User: The target is a DinB-like domain-containing protein from Bacteroidota.

Target sequence: MNTKSLTQQELINEIETTYQNFNKTLSNFSEKEINTVPFEGSWTAGQVAEHIIKSNGGILQQLSNGKTESTKRRYDEQVSLIQDIFRGKDKMKSAAPLEPEQPPHNADDLLKTLQQQKENQLETIKSKDLKALVSELEFPPSPDGLTRYEWLHLMIEHAQRHSKQLESIQKKL

Starting binder: QEFDDLSPRQQRVVRQVERRLDHPVLWFQVRENDDGSLSVAVKFKDDDGYLRWARTRVDPDQDVDDIDVTPSPGLSFLLSNR

Predicted structure:
């Protein structure tokens, strides 16, 4: 079953809603709470936000400056796979480069960076060919990587998954 | 993509990957490249219950050799950013 592609405005709206929710959830933590480990083995809320920032930074650098190729496949073909991966309940490990640093984190700095990254995503939508494959950015489940359109969906799904994690952390504090 | 829709060669390669991982393949994609090689991506669950992805590229008439196993599908992009 094929998922309908989002229009440019719909994609913009999805990104706006996603970061509005993430940032609101993050803002509900006090200064002390954002740096508190809620249980053994867990990240703090600050670490969750840092992880998103690191992931977004790597992707956005490649969406802006990376090499691209045209593709014969449908430009949104892998969106359903991305959704299945990030909406699943199974555990996944973060790669070492995306692991957050130790507390303390500054809530205002995190929110400021997230806002800038959101604006960069919107600029990508307005200025870049979303149908092009980003050829040097790997996505192992896809043999030919992902298009810019698909990477934007990945960032949406990733942020939404971690918004739920933030809500879970808040309930345990 | 269904296993029964794969060619005999493609089926053999997926089975070889599954044997090498020693874990059931939960999902796969197989693509034949212009040079006749196969690009294969699979999903499995490791002994600790974490989802993992593995990929390999198999030249024509060859068996599976190296398999690249990753902890998360979206993480290698940081390694390429300088």
């Amino acid at each position: 079953m094929n998922t309908k592609s989002l229009t440019q405005q719909e994609l913009i709206n999805e990104i706006e809603t996603t970061y509005q929710n993430f940032n609101k959830t993050l803002s509900n933590f006090s200064e002390k709470e954002i740096n508190t480990v809620p249980f053994e083995g867990s990240w703090t809320a600050g670490q969750v936000a840092e992880h998103i920032i690191k992931s977004n930074g790597g992707i956005l650098q490649q969406l802006s400056n990376g090499k691209t190729e045209s593709t014969k496949r449908r430009y949104d073909e892998q969106v359903s796979l991305i959704q299945d991966i990030f909406r699943g309940k199974d555990k996944m490990k973060s790669a070492a480069p995306l692991e957050p640093e130790q507390p303390p984190h500054n809530a205002d700095d995190l929110l400021k960076t997230l806002q800038q990254q959101k604006e960069n995503q919107l600029e990508t939508i307005k200025s870049k060919d979303l149908k092009a494959l980003v050829s040097e950015l790997e996505f192992p489940p896809s043999p030919d990587g992902l298009t810019r359109y698909e990477w934007l969906h990945l960032m949406i799904e990733h942020a939404q998954r971690h918004s739920k994690q933030l809500e879970s952390i808040q309930k345990k504090l | 993509q269904e296993f029964d829709d794969l060619s005999p060669r493609q089926q053999r390669v997926v089975r070889q990957v599954e044997r090498r991982l020693d874990h059931p393949v939960l999902w796969f994609q197989v693509r034949e490249n212009d040079d006749g090689s196969l690009s294969v991506a699979v999903k499995f669950k490791d002994d600790d219950g974490y989802l993992r992805w593995a990929r390999t590229r198999v030249d024509p008439d060859q068996d599976v050799d190296d398999i690249d196993v990753t902890p998360s599908p979206g993480l290698s992009f940081l390694l390429s950013n300088r």

Expert: All structures and binding effects here come from computation rather than measurement.

User: What do L51I, L78F and L79R do? Binder L51 touches target D90 and K91, L78 grazes target L98, and L79 has no lasting contact.

Expert: Predicted affinity rises, and this design becomes the parent. The binder repositions, with I51 keeping the old contacts, F78 meeting target G58 and L137, and R79 hydrogen-bonding to the target's S135 backbone. The larger side chains may reach more surface, but the mutations share the credit.

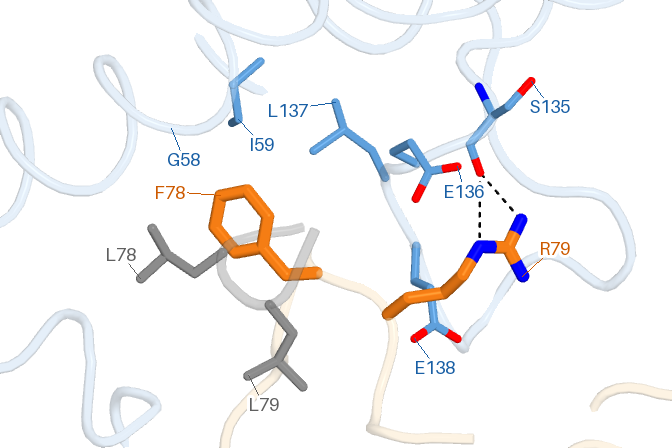
L78F and L79R near target G58, S135 and L137, with old side chains gray, new ones orange and target residues blue. Each close-up shows one of several predicted models, with close polar atoms joined by dashes; the description keeps to bonds found in a majority of the models.

User: What about T70I, G74K and R79E? T70 touches target P140, G74 pairs backbones with target K93, and R79 contacts target S135 and E138.

Expert: This design scores below the parent. The binder moves, and although I70 still meets P140, K74 and E79 lose contact. An acid at 79 may be repelled by the target's E136 and E138.

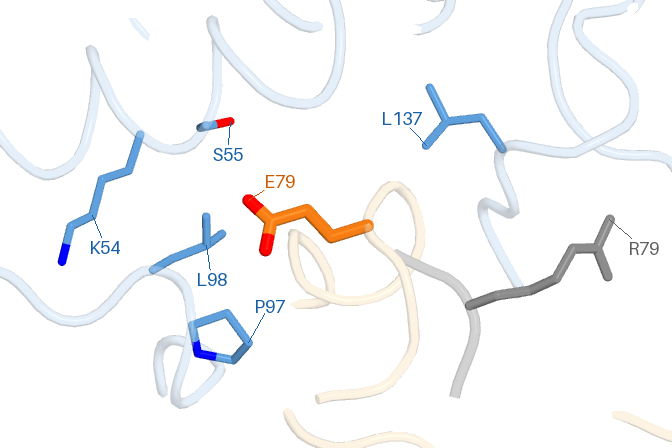
R79E with target K54, S55, L98 and L137.

User: And L75F, where the leucine rests against target P140 and P141?

Expert: Predicted affinity holds about level, so L75 stays. The phenylalanine only skims the target, and binder F78 loses G58 and L137. The contacts don't explain why this costs so little.

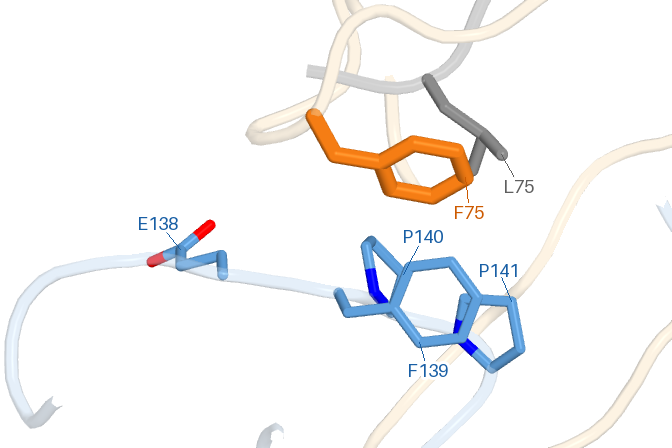
L75F beside target E138 through P141.

User: What of Y50R, P73A and F77R? Y50 lies along target K91 to K93, P73 touches K93, and F77 nestles among target I59, L98, F139 and W151.

Expert: The prediction is roughly a tie, and the parent stays. All three replacements make only glancing contact. The binder resettles, bringing its R52 to target K93 and its S72 to target P140, which may compensate.

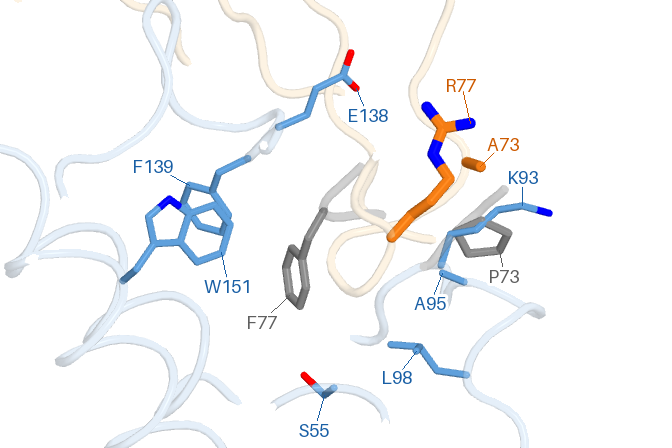
F77R and P73A with target K93, L98, F139 and W151.

User: How do D34K, K43P and F78Y fare? D34 and K43 form salt bridges with target K72 and D90 respectively, and F78 touches target G58 and L137.

Expert: They come out behind in the prediction. Both bridges vanish, and Y78 merely brushes target E136 and E138. Proline may also distort the binder's second strand.

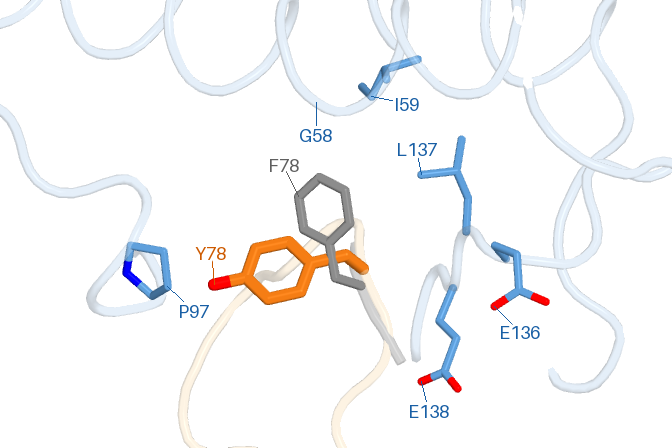
F78Y near target G58, E136, L137 and E138.

User: And Q29L alone? The glutamine hydrogen-bonds to target Q78 and the P141 backbone, and touches P143.

Expert: Predicted affinity falls. Leucine keeps the P143 contact, but its side chain cannot form hydrogen bonds, which likely explains the drop.

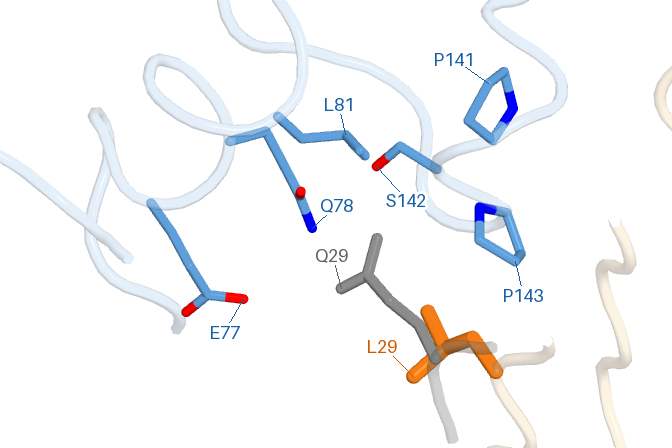
Q29L with target Q78, P141 and P143.

User: What does S39G do? This serine, in the second strand, touches target P143.

Expert: It scores above the parent and replaces it. Glycine hardly reaches P143, and the binder's G74 and R79 lose hydrogen bonds, so the contacts don't explain the gain. Extra room beside the proline is one possibility.

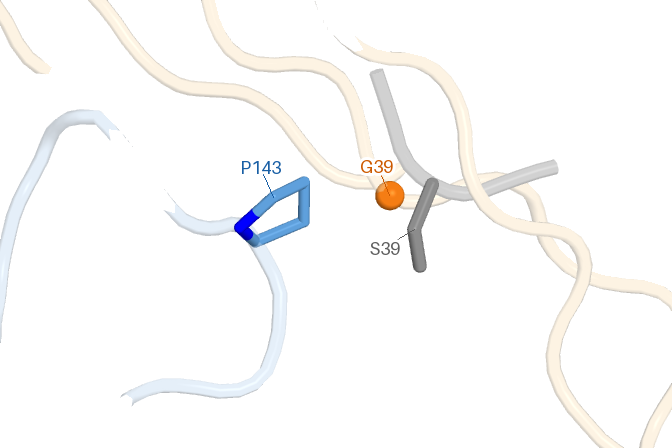
S39G beside target P143.

User: And F77Y, with the phenylalanine now against target I59 and L98?

Expert: The two score about alike, and F77 stays. Tyrosine leaves that hydrophobic patch and grazes target M92 and P140. Its hydroxyl may suit the patch poorly, yet no clear penalty appears.

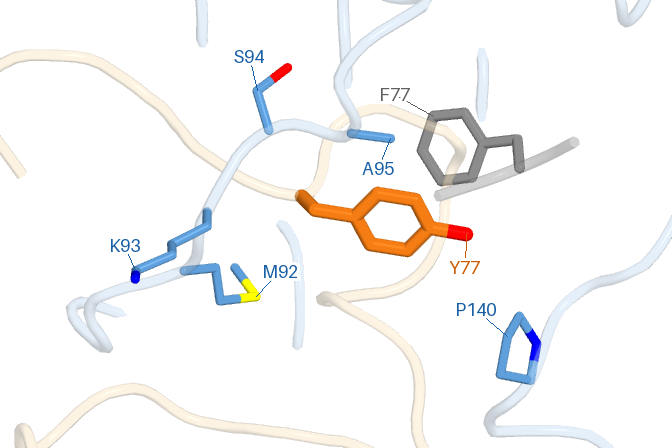
F77Y with target M92, K93 and P140.

User: What about D34K, I51P and P73K? D34 bridges to target K72, I51 touches target D90 and pairs backbones with K91, and P73 is now free of the target.

Expert: Predicted affinity falls sharply, with no reliable binding position to inspect. Proline lacks a backbone NH and could disrupt the third strand's pairing with K91, though the added lysines may contribute.

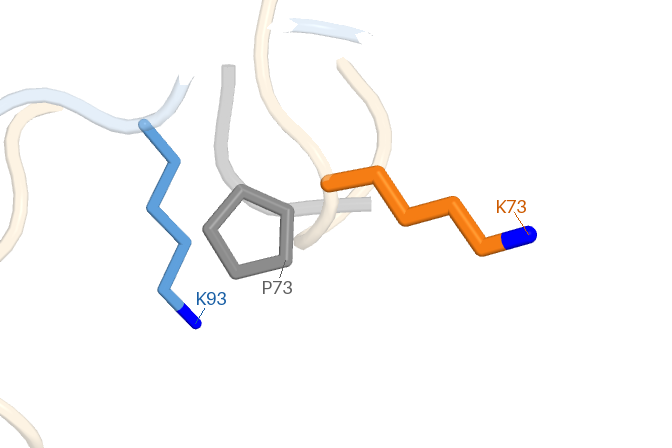
P73K near target K93.

User: And Q29L with Y50Q and R55V? Q29 bonds to target Q78 and P141, Y50 covers target K91 to K93, and R55 bridges to target E138 beside P140.

Expert: This design scores far below the parent, and its placement is too uncertain to read contacts. Q29L is already unfavorable alone, and losing the aromatic ring and salt bridge may compound that.

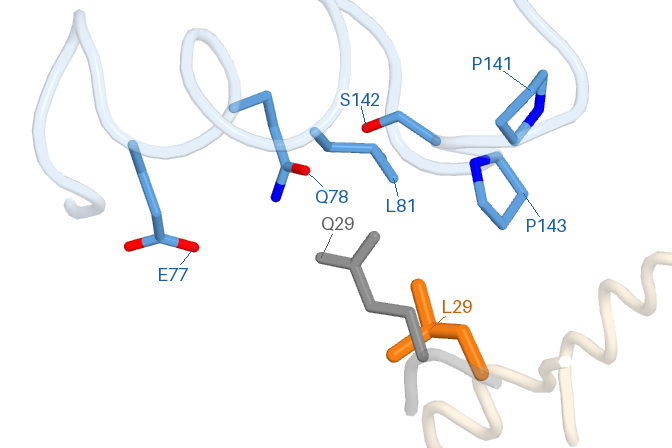
Q29L among target Q78, L81, P141 and P143.

User: What happens with N33R, R55T and S76G? N33 makes no lasting contact, R55 meets target E138 and P140, and S76 skims target A95 and E138.

Expert: They come out ahead in the prediction and are carried forward. R33, on the first strand, forms a salt bridge with target D144 and a hydrogen bond to the P143 backbone. T55 gives up the E138 bridge but keeps P140, which the binder's W53 and S72 now reach too. G76 touches only lightly and may let its loop settle. No mutation's share is isolated.

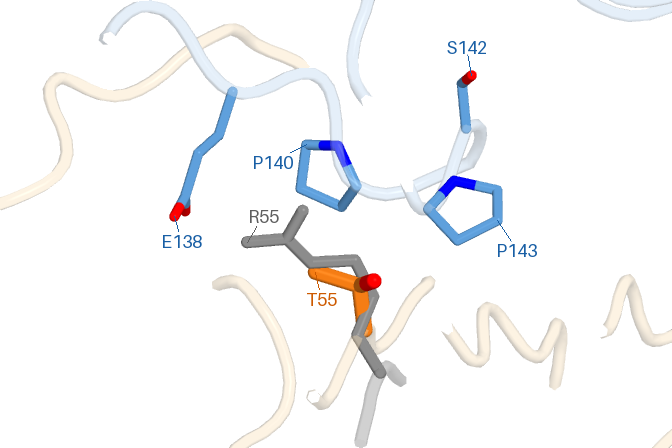
R55T with target E138, P140 and P143.

User: What about R33N, T55R and F78L? R33 holds target P143 and D144, T55 touches target P140, and F78 now contacts target A95, E138 and P140.

Expert: Predicted affinity falls. The binder shifts, N33 disengages and L78 moves to target Q62. R55 regains its E138 bridge, apparently too little to offset those losses.

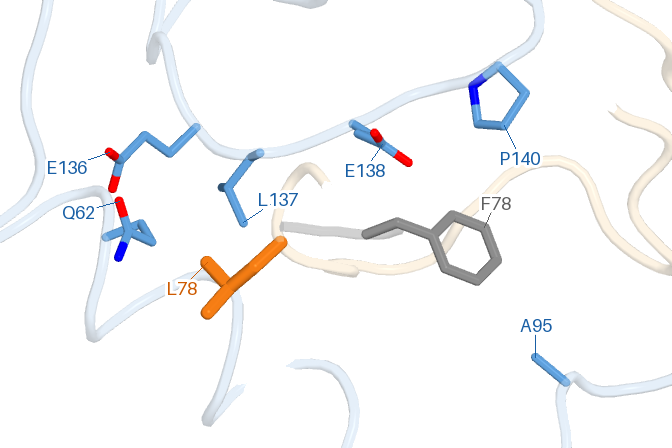
F78L with target Q62, A95, E138 and P140.

User: And D34M, G39E and I51R? D34 pairs with target K72, G39 grazes target P143, and I51 contacts target D90, K91 and M92.

Expert: The design comes out far behind in the prediction. R51 gains a bridge to D90 but leaves M92, and M34 loses the K72 bridge. E39 presses against P143 while binder R33 lets go of P143 and D144, so the glutamate may crowd that site or divert the arginine.

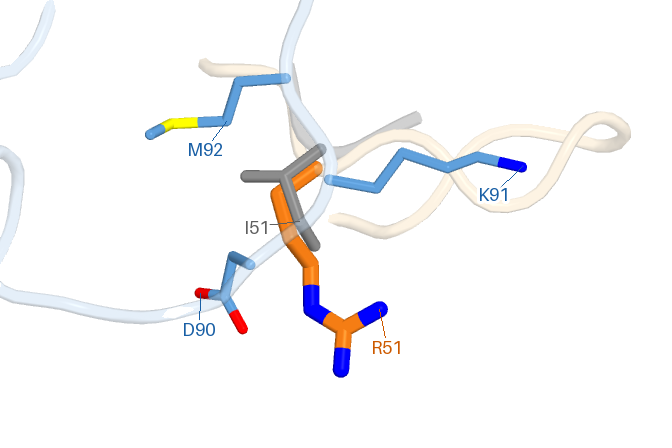
I51R beside target D90, K91 and M92.

User: How about E2R, P24E and Q29N? E2 and P24 have no lasting target contact, while Q29 bonds to target Q78 and P141.

Expert: Predicted affinity falls steeply. N29 keeps P141 but misses Q78, and the binder slides, breaking R33's bridge to target D144. R2 and E24 remain off the interface, so any effect of theirs is probably indirect.

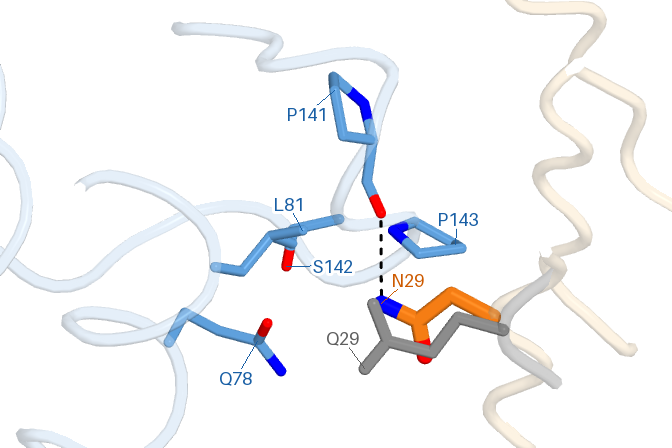
Q29N with target Q78, P141 and P143.

User: What of R33N, D48Y and S72L? R33 grips target P143 and D144, D48 brushes target K91, and S72 touches target P140.

Expert: They score far below the parent. Y48's backbone bonds to K91 and L72 keeps P140, but N33 loses contact and binder K43 loses its bridge to target D90. The missing charge pairs plausibly outweigh the gain.

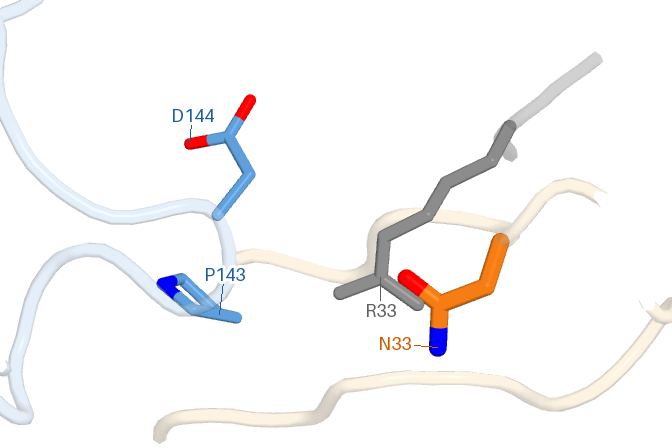
R33N near target P143 and D144.

User: And Q29N by itself, replacing the glutamine that links target Q78 and P141?

Expert: It comes out behind in the prediction. Asparagine retains P141 and P143 but, one carbon shorter, misses Q78. Leucine loses that bond too, suggesting this position needs both an amide and enough reach.

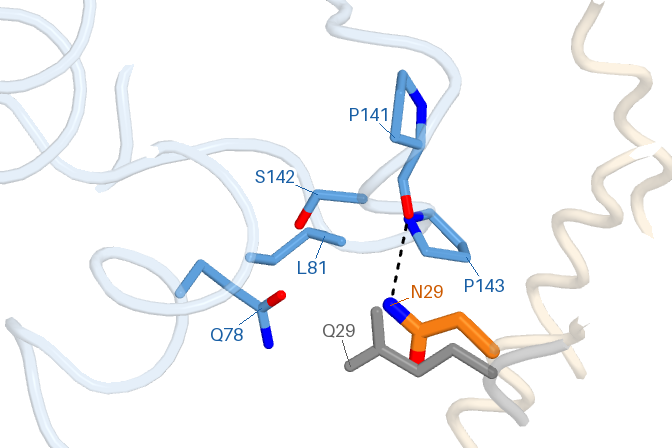
Q29N among target Q78, L81, P141 and P143.

User: What does S72H do? This loop serine rests against target P140.

Expert: Predicted affinity rises, and the mutation is kept. Histidine also meets P140, and binder F78 gains side-chain contact with target E138, though some other contacts fade. A flat ring may cover the proline better than serine does.

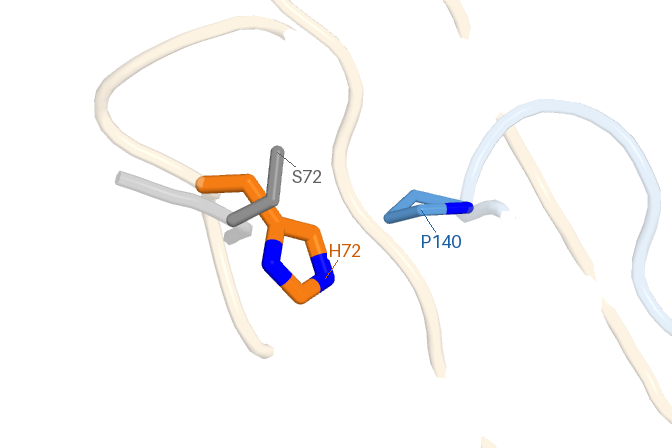
S72H against target P140.

User: Which design is best overall, and what does this target want?

Expert: The S72H design, which also carries N33R, S39G, L51I, R55T, S76G, L78F and L79R. It scores far above the start, with a confidently predicted interface.

Final binder: QEFDDLSPRQQRVVRQVERRLDHPVLWFQVRERDDGSLGVAVKFKDDDGYIRWATTRVDPDQDVDDIDVTPHPGLGFFRSNR

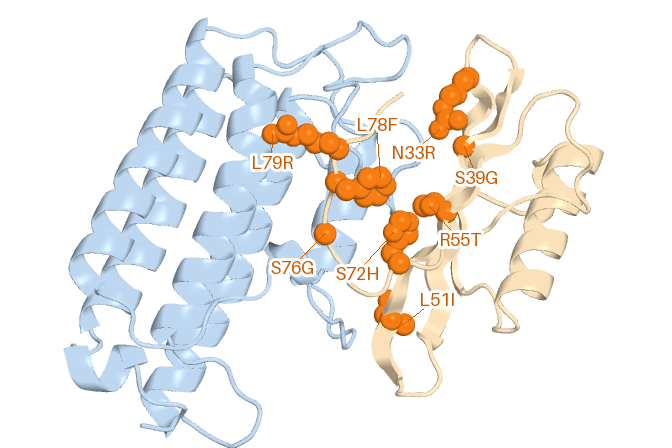
The final complex, with the target pale blue, the binder pale orange and side chains that differ from the start as orange spheres.

The predictions favor a binder that surrounds the target's proline-rich loop, E138 to D144. The clearest evidence, from single mutations, supports glutamine at binder position 29, bonding to target Q78 and P141, glycine at 39 beside P143, and histidine at 72 against P140. Grouped mutations more tentatively support arginine at 33 near D144, threonine at 55 and phenylalanine at 78.

Along target D90 to K93, the favored designs offer K43 for a salt bridge, Y50 as an aromatic surface and I51 for backbone pairing, with W53 covering target I85, M92 and P141. Binder L75 and F77 meet hydrophobic patches, though both tolerate the substitutions tried.

The predictions argue against leucine or asparagine at 29. Less certainly, they disfavor proline at strand positions 43 and 51, acids at 39 and 79, and giving up the charge pairs at 33, 34 and 43.